Nanobody design against transcription antitermination protein NusB from Candidatus Coatesbacteria

Target sequence: MTRRRLARESALQMLYQAELAGADGVRESYWSTRFPHPEVVEFADRLVERYFADPERIDGLVRENLENYRLERLGHIERALLRAALAEMLEGETPARVVIDEAVEIGRDYAGEEAVAIVNAVLDRAARKLGLL

Starting nanobody (VHH), numbered sequentially along the chain: QVQLVESGGGLVQAGGSLRLSCAASGYTIRIIQVGWYRQAPGKERELVAGIQKYEGDTYYADSVKGRFTISRDNAKNTVYLQMNSLKPEDTAVYYCAAIPLFGEEDLYWGQGTQVTVSS

All structures and outcomes here are computed predictions, with no measured affinity behind them.

Candidate 1. Arg30Ile replaces a charged CDR1 side chain with a branched hydrophobic one. The starting design has no reliable docked position, so Arg30 has no contacts to assign. The candidate is a poorer predicted binder. It also fails to settle on the target, leaving no contacts to explain the drop, and the starting design remains the running best.

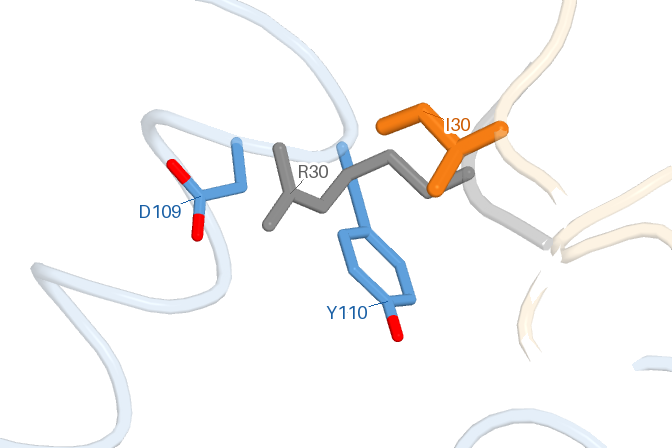
Arg30Ile near target Asp109 and Tyr110, with the old side chain in gray, the new one in orange and target residues in blue. Here and below, any dashes link polar atoms that lie close in one sampled model; the text goes by what most predictions agree on, which may be fewer bonds.

Candidate 2. Pro100Val/Leu107Arg changes CDR3 at positions that likewise have no known partners. The result is a better predicted binder and becomes the running best. The nanobody now takes a defined position, with Val100 grazing target Arg34 and Arg107 hydrogen bonding to the backbone of target Thr33. Removing proline may free CDR3 to adopt a suitable shape, and arginine can donate hydrogen bonds that leucine cannot, but neither edit can be credited separately.

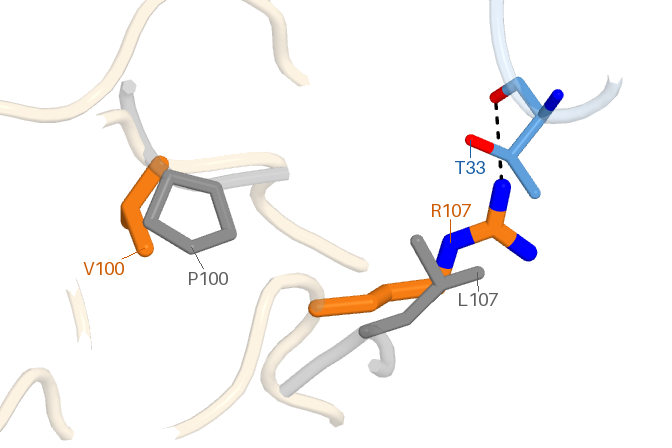
Pro100Val/Leu107Arg beside target Thr33.

Candidate 3. Asp57Asn/Phe102Trp alters CDR2 and CDR3. Asp57 lies against target Arg3 and forms a salt bridge with it. Phe102 sits among target Leu12, Gln13, Tyr16, Ile77 and Tyr110, with its backbone hydrogen bonded to Gln13. This is a far poorer predicted binder and is discarded. The model no longer places it with confidence. Asparagine lacks the charge for the salt bridge, and tryptophan may be too bulky for the largely hydrophobic pocket; either could be responsible.

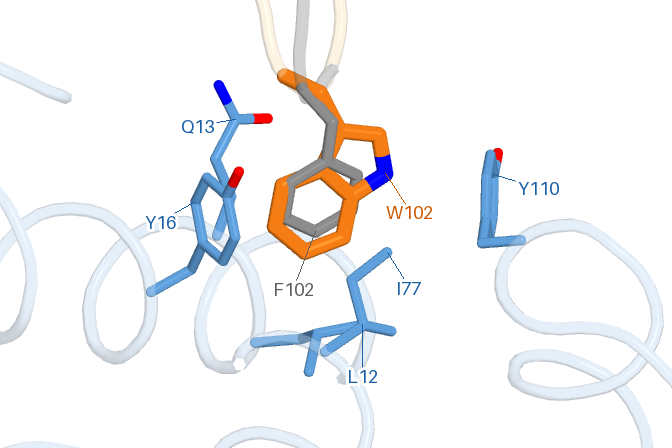
Phe102Trp among target Leu12, Gln13, Tyr16, Ile77 and Tyr110.

Candidate 4. Gln33Glu/Gln52Glu adds negative charge to CDR1, where Gln33 rests on target Arg34 and Phe35, and to CDR2, where Gln52 rests on target Leu6. Predicted binding is about the same, so the running best stays. Glu33 only brushes target Leu6, Arg34 and Phe35, while Glu52 keeps its contact with Leu6. Binder Arg107 engages target Thr33 more fully, but binder Lys53 loses its salt bridge to target Glu9 and its hydrogen bond to target Tyr110, and Asp57 stops packing on target Arg3. These shifts may cancel out.

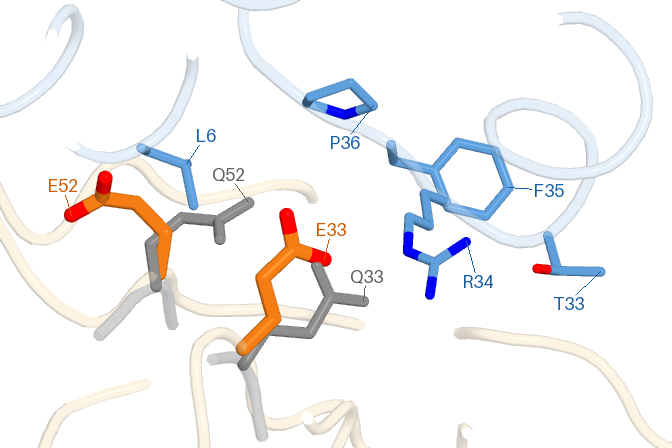
Gln33Glu/Gln52Glu with target Leu6, Thr33, Arg34, Phe35 and Pro36.

Candidate 5. Gln33Pro/Phe102Trp replaces the glutamine on target Arg34 and Phe35 and enlarges the ring in the pocket by target Tyr16 and Ile77. It yields a poorer predicted binder, which is not kept. No dependable binding position emerges. Both candidates with Trp102 share this problem, suggesting a crowded pocket, although proline could also distort the binder's backbone at position 33.

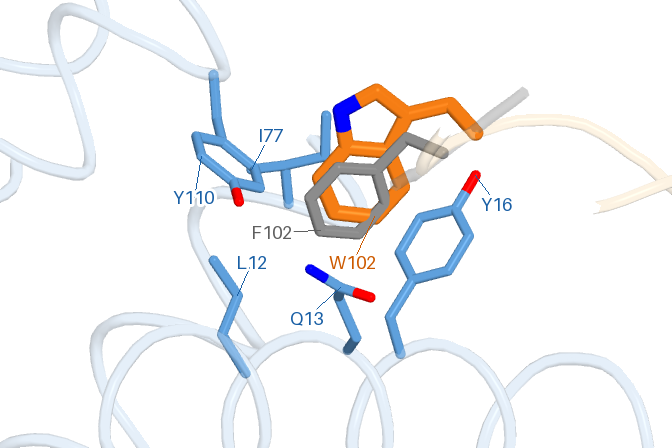
Phe102Trp with target Leu12, Gln13, Tyr16, Ile77 and Tyr110.

Candidate 6. Ile32Thr/Leu101Phe edits CDR1 and CDR3. Ile32 lightly touches target Glu9, Tyr30, Arg34 and Tyr110, and Leu101 lies on target Glu9, Gln13 and Tyr110. The candidate is neither a better nor a poorer predicted binder, and the running best is unchanged. Thr32 has no persistent partner, Phe101 keeps the leucine's contacts and adds target Ser10, and binder Arg30 gains a hydrogen bond to the backbone of target Tyr110. There appears to be room for a ring at position 101.

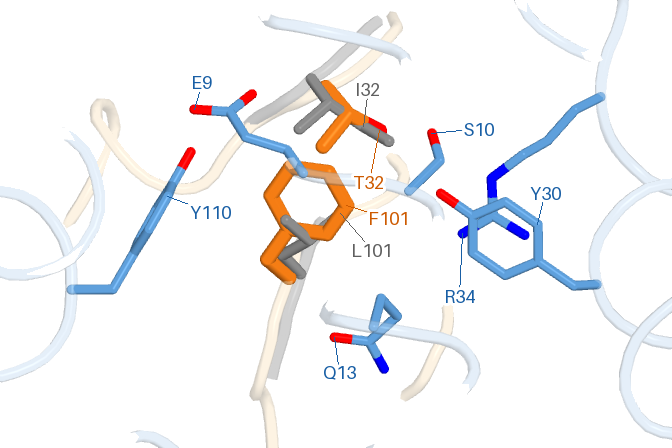
Ile32Thr/Leu101Phe with target Glu9, Ser10, Gln13, Tyr30, Arg34 and Tyr110.

Candidate 7. Gln33Pro/Gln52Asp replaces the glutamines that contact target Arg34 and Phe35 (from position 33) and Leu6 (from position 52). A far poorer predicted binder results, and the edits are dropped. Its placement on the target is uncertain. Glutamate is tolerated at both positions, so shape is a likelier cause than charge alone: proline removes a backbone hydrogen bond donor, and the shorter aspartate may not reach Leu6.

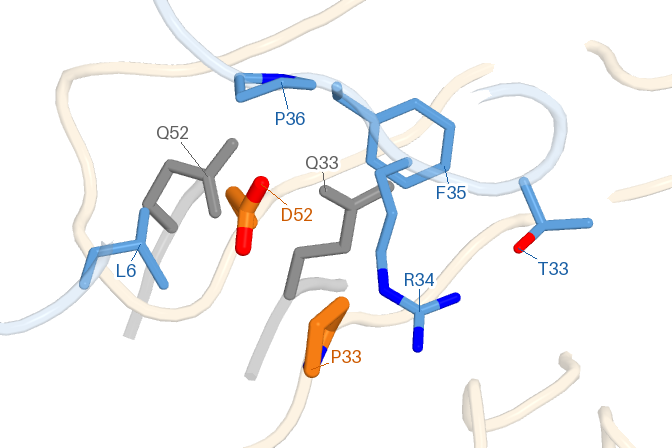
Gln33Pro/Gln52Asp with target Leu6, Thr33, Arg34, Phe35 and Pro36.

Candidate 8. Tyr54Asp/Ile99Val shortens side chains in CDR2 and CDR3. Tyr54 covers target Thr2, Arg5, Leu6 and Glu9 and hydrogen bonds to Glu9, while Ile99 leans on target Arg34. The candidate is a comparable predicted binder and is not adopted. Asp54 touches target Met1 and sits close to the like-charged Glu9, and Val99 only skims target Thr33 and Arg34. Binder Glu55 takes over from Asp57 in packing on target Arg3, and the Lys53 salt bridge to Glu9 disappears. The contacts alone would suggest a decline, so Tyr54 may contribute less than its footprint implies.

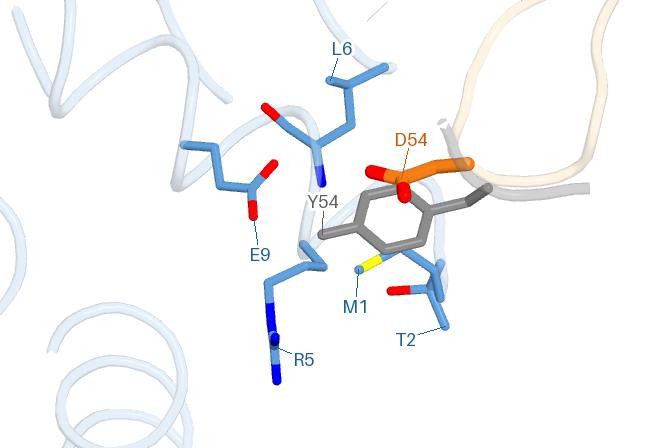
Tyr54Asp with target Met1, Thr2, Arg5, Leu6 and Glu9.

Candidate 9. Leu101Tyr puts a hydroxyl-bearing ring where leucine meets target Glu9, Gln13 and Tyr110. Predicted binding hardly moves, and leucine stays. Tyr101 retains those partners and hydrogen bonds to Glu9. Elsewhere, binder Ile32 packs on target Arg34, and binder Gln33 and Ile99 engage target Thr33. The new hydrogen bond may only repay the cost of displacing water from the polar groups.

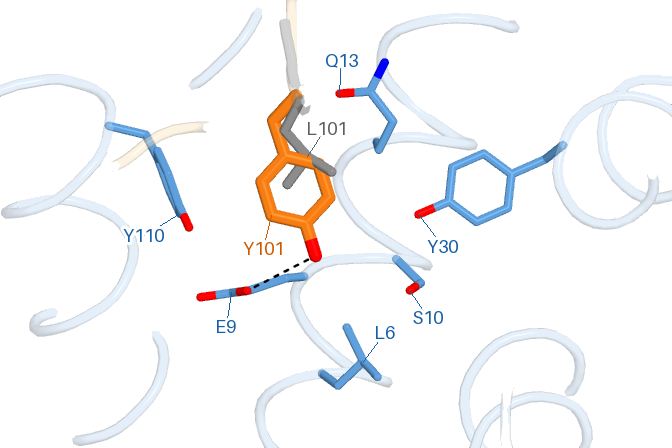
Leu101Tyr with target Leu6, Glu9, Ser10, Gln13, Tyr30 and Tyr110.

Candidate 10. Gln33Glu on its own charges the side chain lying against target Arg34 and Phe35. It gives an equivalent predicted binder and is not carried forward. Glu33 keeps Phe35 but forms no salt bridge with Arg34, which probably explains why the charge earns nothing here.

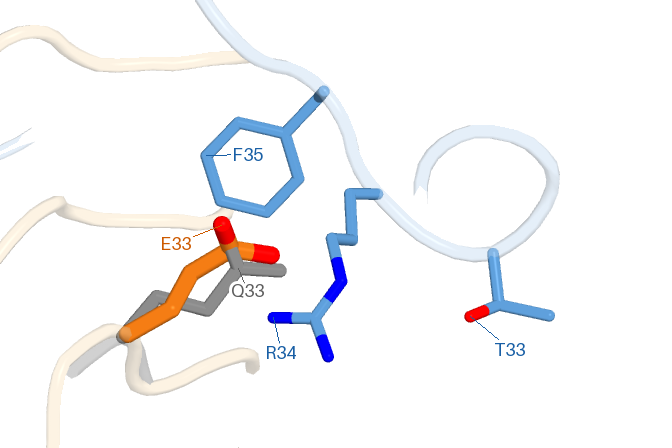
Gln33Glu beside target Thr33, Arg34 and Phe35.

Candidate 11. Gly56Ile adds a side chain at a CDR2 position with no lasting target contact. This is a better predicted binder and takes over as the running best. Ile56 packs on target Thr2 and Arg3, and binder Arg30 gains a hydrogen bond to the backbone of target Tyr110. Asp57 gives up its packing on Arg3, and Arg107 its hydrogen bond to the backbone of target Thr33. The gain plausibly comes from covering nonpolar surface near the target's N-terminus that glycine leaves bare.

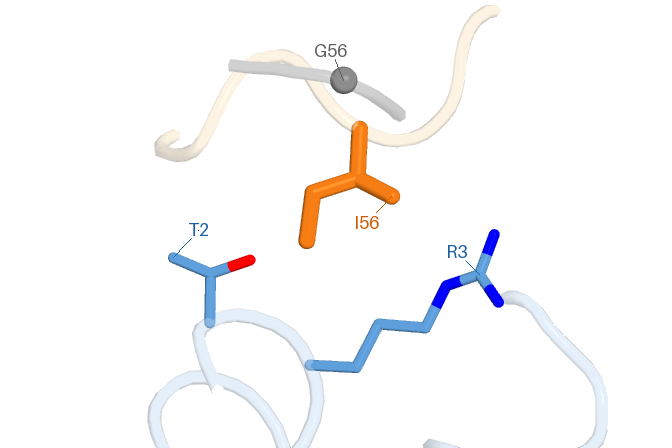
Gly56Ile beside target Thr2 and Arg3.

Candidate 12. Phe102Leu/Arg107Leu changes the ring surrounded by target Leu12, Gln13, Tyr16, Ile77 and Tyr110, along with an arginine that now only grazes target Thr33. The pair makes a poorer predicted binder and is set aside. Leu102 keeps the backbone hydrogen bond to Gln13 but packs only on Tyr16 and Ile77, and Leu107 finds no stable partner. An underfilled pocket is a likely cause, though losing the arginine may also matter.

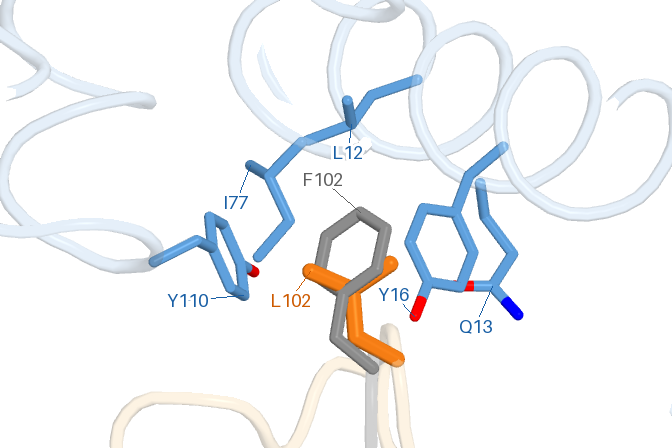
Phe102Leu among target Leu12, Gln13, Tyr16, Ile77 and Tyr110.

Candidate 13. Gln33Glu/Asp106Thr adds an acid to CDR1 and removes one from CDR3. Gln33 rests on target Arg34 and Phe35, and Asp106 forms a salt bridge with that same arginine. The candidate is a far better predicted binder and becomes the running best. Glu33 now makes the salt bridge to Arg34 while keeping Phe35, and Thr106 packs on and hydrogen bonds to target Ser29. The binder's framework joins in, with Tyr37 hydrogen bonding to the backbone of target Thr33 and Leu47 packing on Arg34 and Phe35. Binder Ile29 leaves target Asp109, and Arg30 and Lys53 lose their hydrogen bonds to target Tyr110. Since Gln33Glu alone is neutral in an earlier background, removing Asp106 may free Arg34 to pair with Glu33 and draw the target loop toward the framework. Asp106Thr is not tested alone, so the credit stays with the pair.

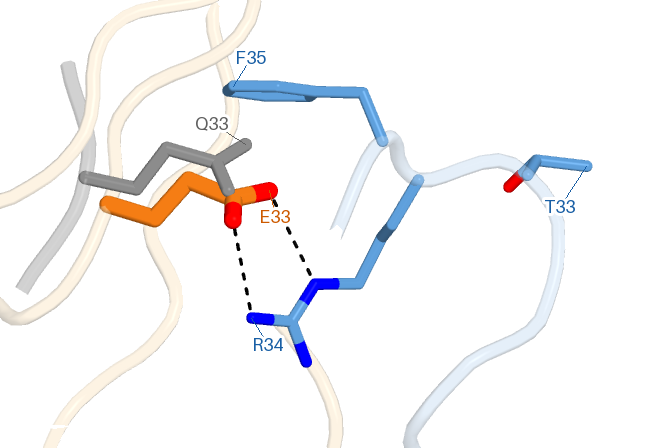
Gln33Glu with target Thr33, Arg34 and Phe35.

Candidate 14. Ile29Phe/Tyr54Gln edits CDR1, where Ile29 makes only glancing contact with target Asp109 and Tyr110, and CDR2, where Tyr54 now lies on target Thr2 and Arg5. Out of this comes a better predicted binder, and both edits pass into the running best. Phe29 packs on Tyr110 and Gln54 on target Met1. Binder Tyr37 adds packing on target Thr33, while Ile56 leaves target Arg3. Aromatic contact with Tyr110 may help, as may a more flexible side chain at the target's N-terminus, but their shares are unknown.

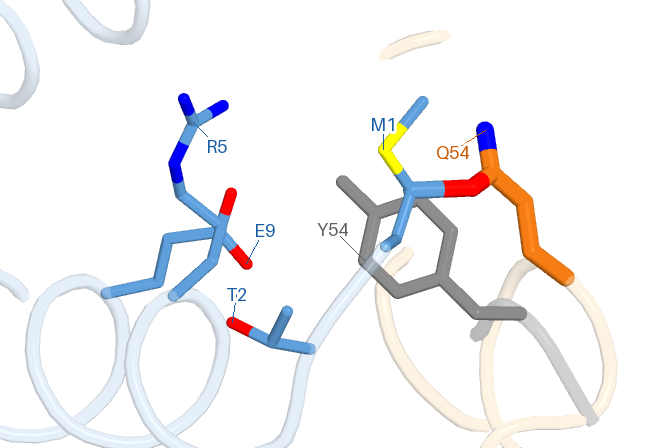
Tyr54Gln with target Met1, Thr2, Arg5 and Glu9.

Candidate 15. Gln54Tyr/Glu104Pro restores tyrosine where glutamine touches target Met1 and replaces a CDR3 residue whose backbone hydrogen bonds to target Gln17. It is a poorer predicted binder, so the running best stands. Tyr54 again covers target Thr2, Arg5, Leu6 and Glu9, hydrogen bonding to Glu9. Binder Ile56 trades target Leu6 for Arg3, Asp57 reaches target His37, and the Phe102 backbone bonds to target Tyr16. However, Pro104 makes no consistent contact, and neighbouring Gly103 loses its backbone hydrogen bonds to target Gln13 and Gln17. Proline has no amide hydrogen and restricts the backbone, so it probably disrupts this turn, although Tyr54 may share the blame.

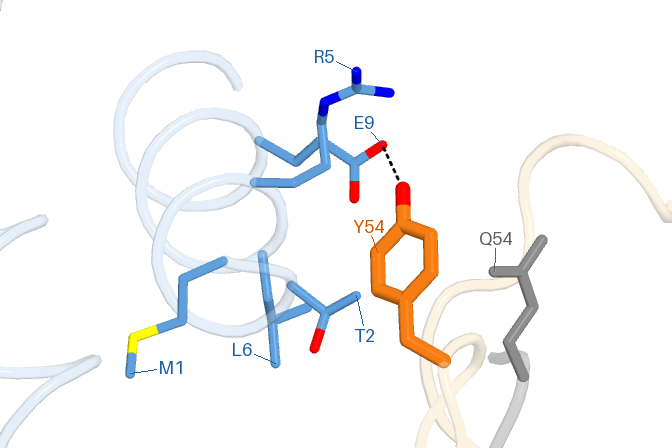
Gln54Tyr with target Met1, Thr2, Arg5, Leu6 and Glu9.

The best design overall is candidate 14, carrying Ile29Phe/Gln33Glu/Tyr54Gln/Gly56Ile/Pro100Val/Asp106Thr/Leu107Arg. It is a far better predicted binder than the start, and its interface is modelled with confidence.

Final sequence: QVQLVESGGGLVQAGGSLRLSCAASGYTFRIIEVGWYRQAPGKERELVAGIQKQEIDTYYADSVKGRFTISRDNAKNTVYLQMNSLKPEDTAVYYCAAIVLFGEETRYWGQGTQVTVSS

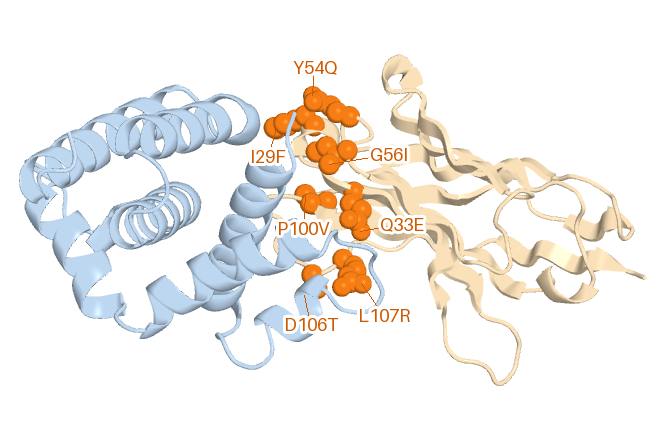
The final complex, with the target in pale blue, the binder in pale orange and side chains that differ from the start as orange spheres.

Against this target, the predictions favor a CDR3 anchored by Phe102 in the pocket of target Leu12, Tyr16, Ile77, Leu81 and Tyr110, followed by a Gly103 and Glu104 backbone free to hydrogen bond with target Gln13 and Gln17. Binder position 101 accepts leucine or an aromatic ring, and Phe29 and Arg30 lie against target Tyr110.

Along the target's Ser29 to Phe35 stretch, they favor an acid at binder position 33 to pair with Arg34, together with a small neutral polar residue at 106. Binder Arg107 supplies hydrogen bonds to the target backbone despite sitting near the like-charged Arg34, and framework Tyr37 and Leu47 cover the loop. Near the target's N-terminus, they favor a hydrophobic side chain at binder position 56 and retain Gln52 on target Leu6, Gln54 on Met1, and salt bridges from Lys53 to target Glu9 and from Asp57 to target Arg3.

The binder changes to avoid are tryptophan or leucine at 102, proline at 33 or 104, aspartate at 52, asparagine at 57 and a return to leucine at 107, though each is seen only alongside another edit.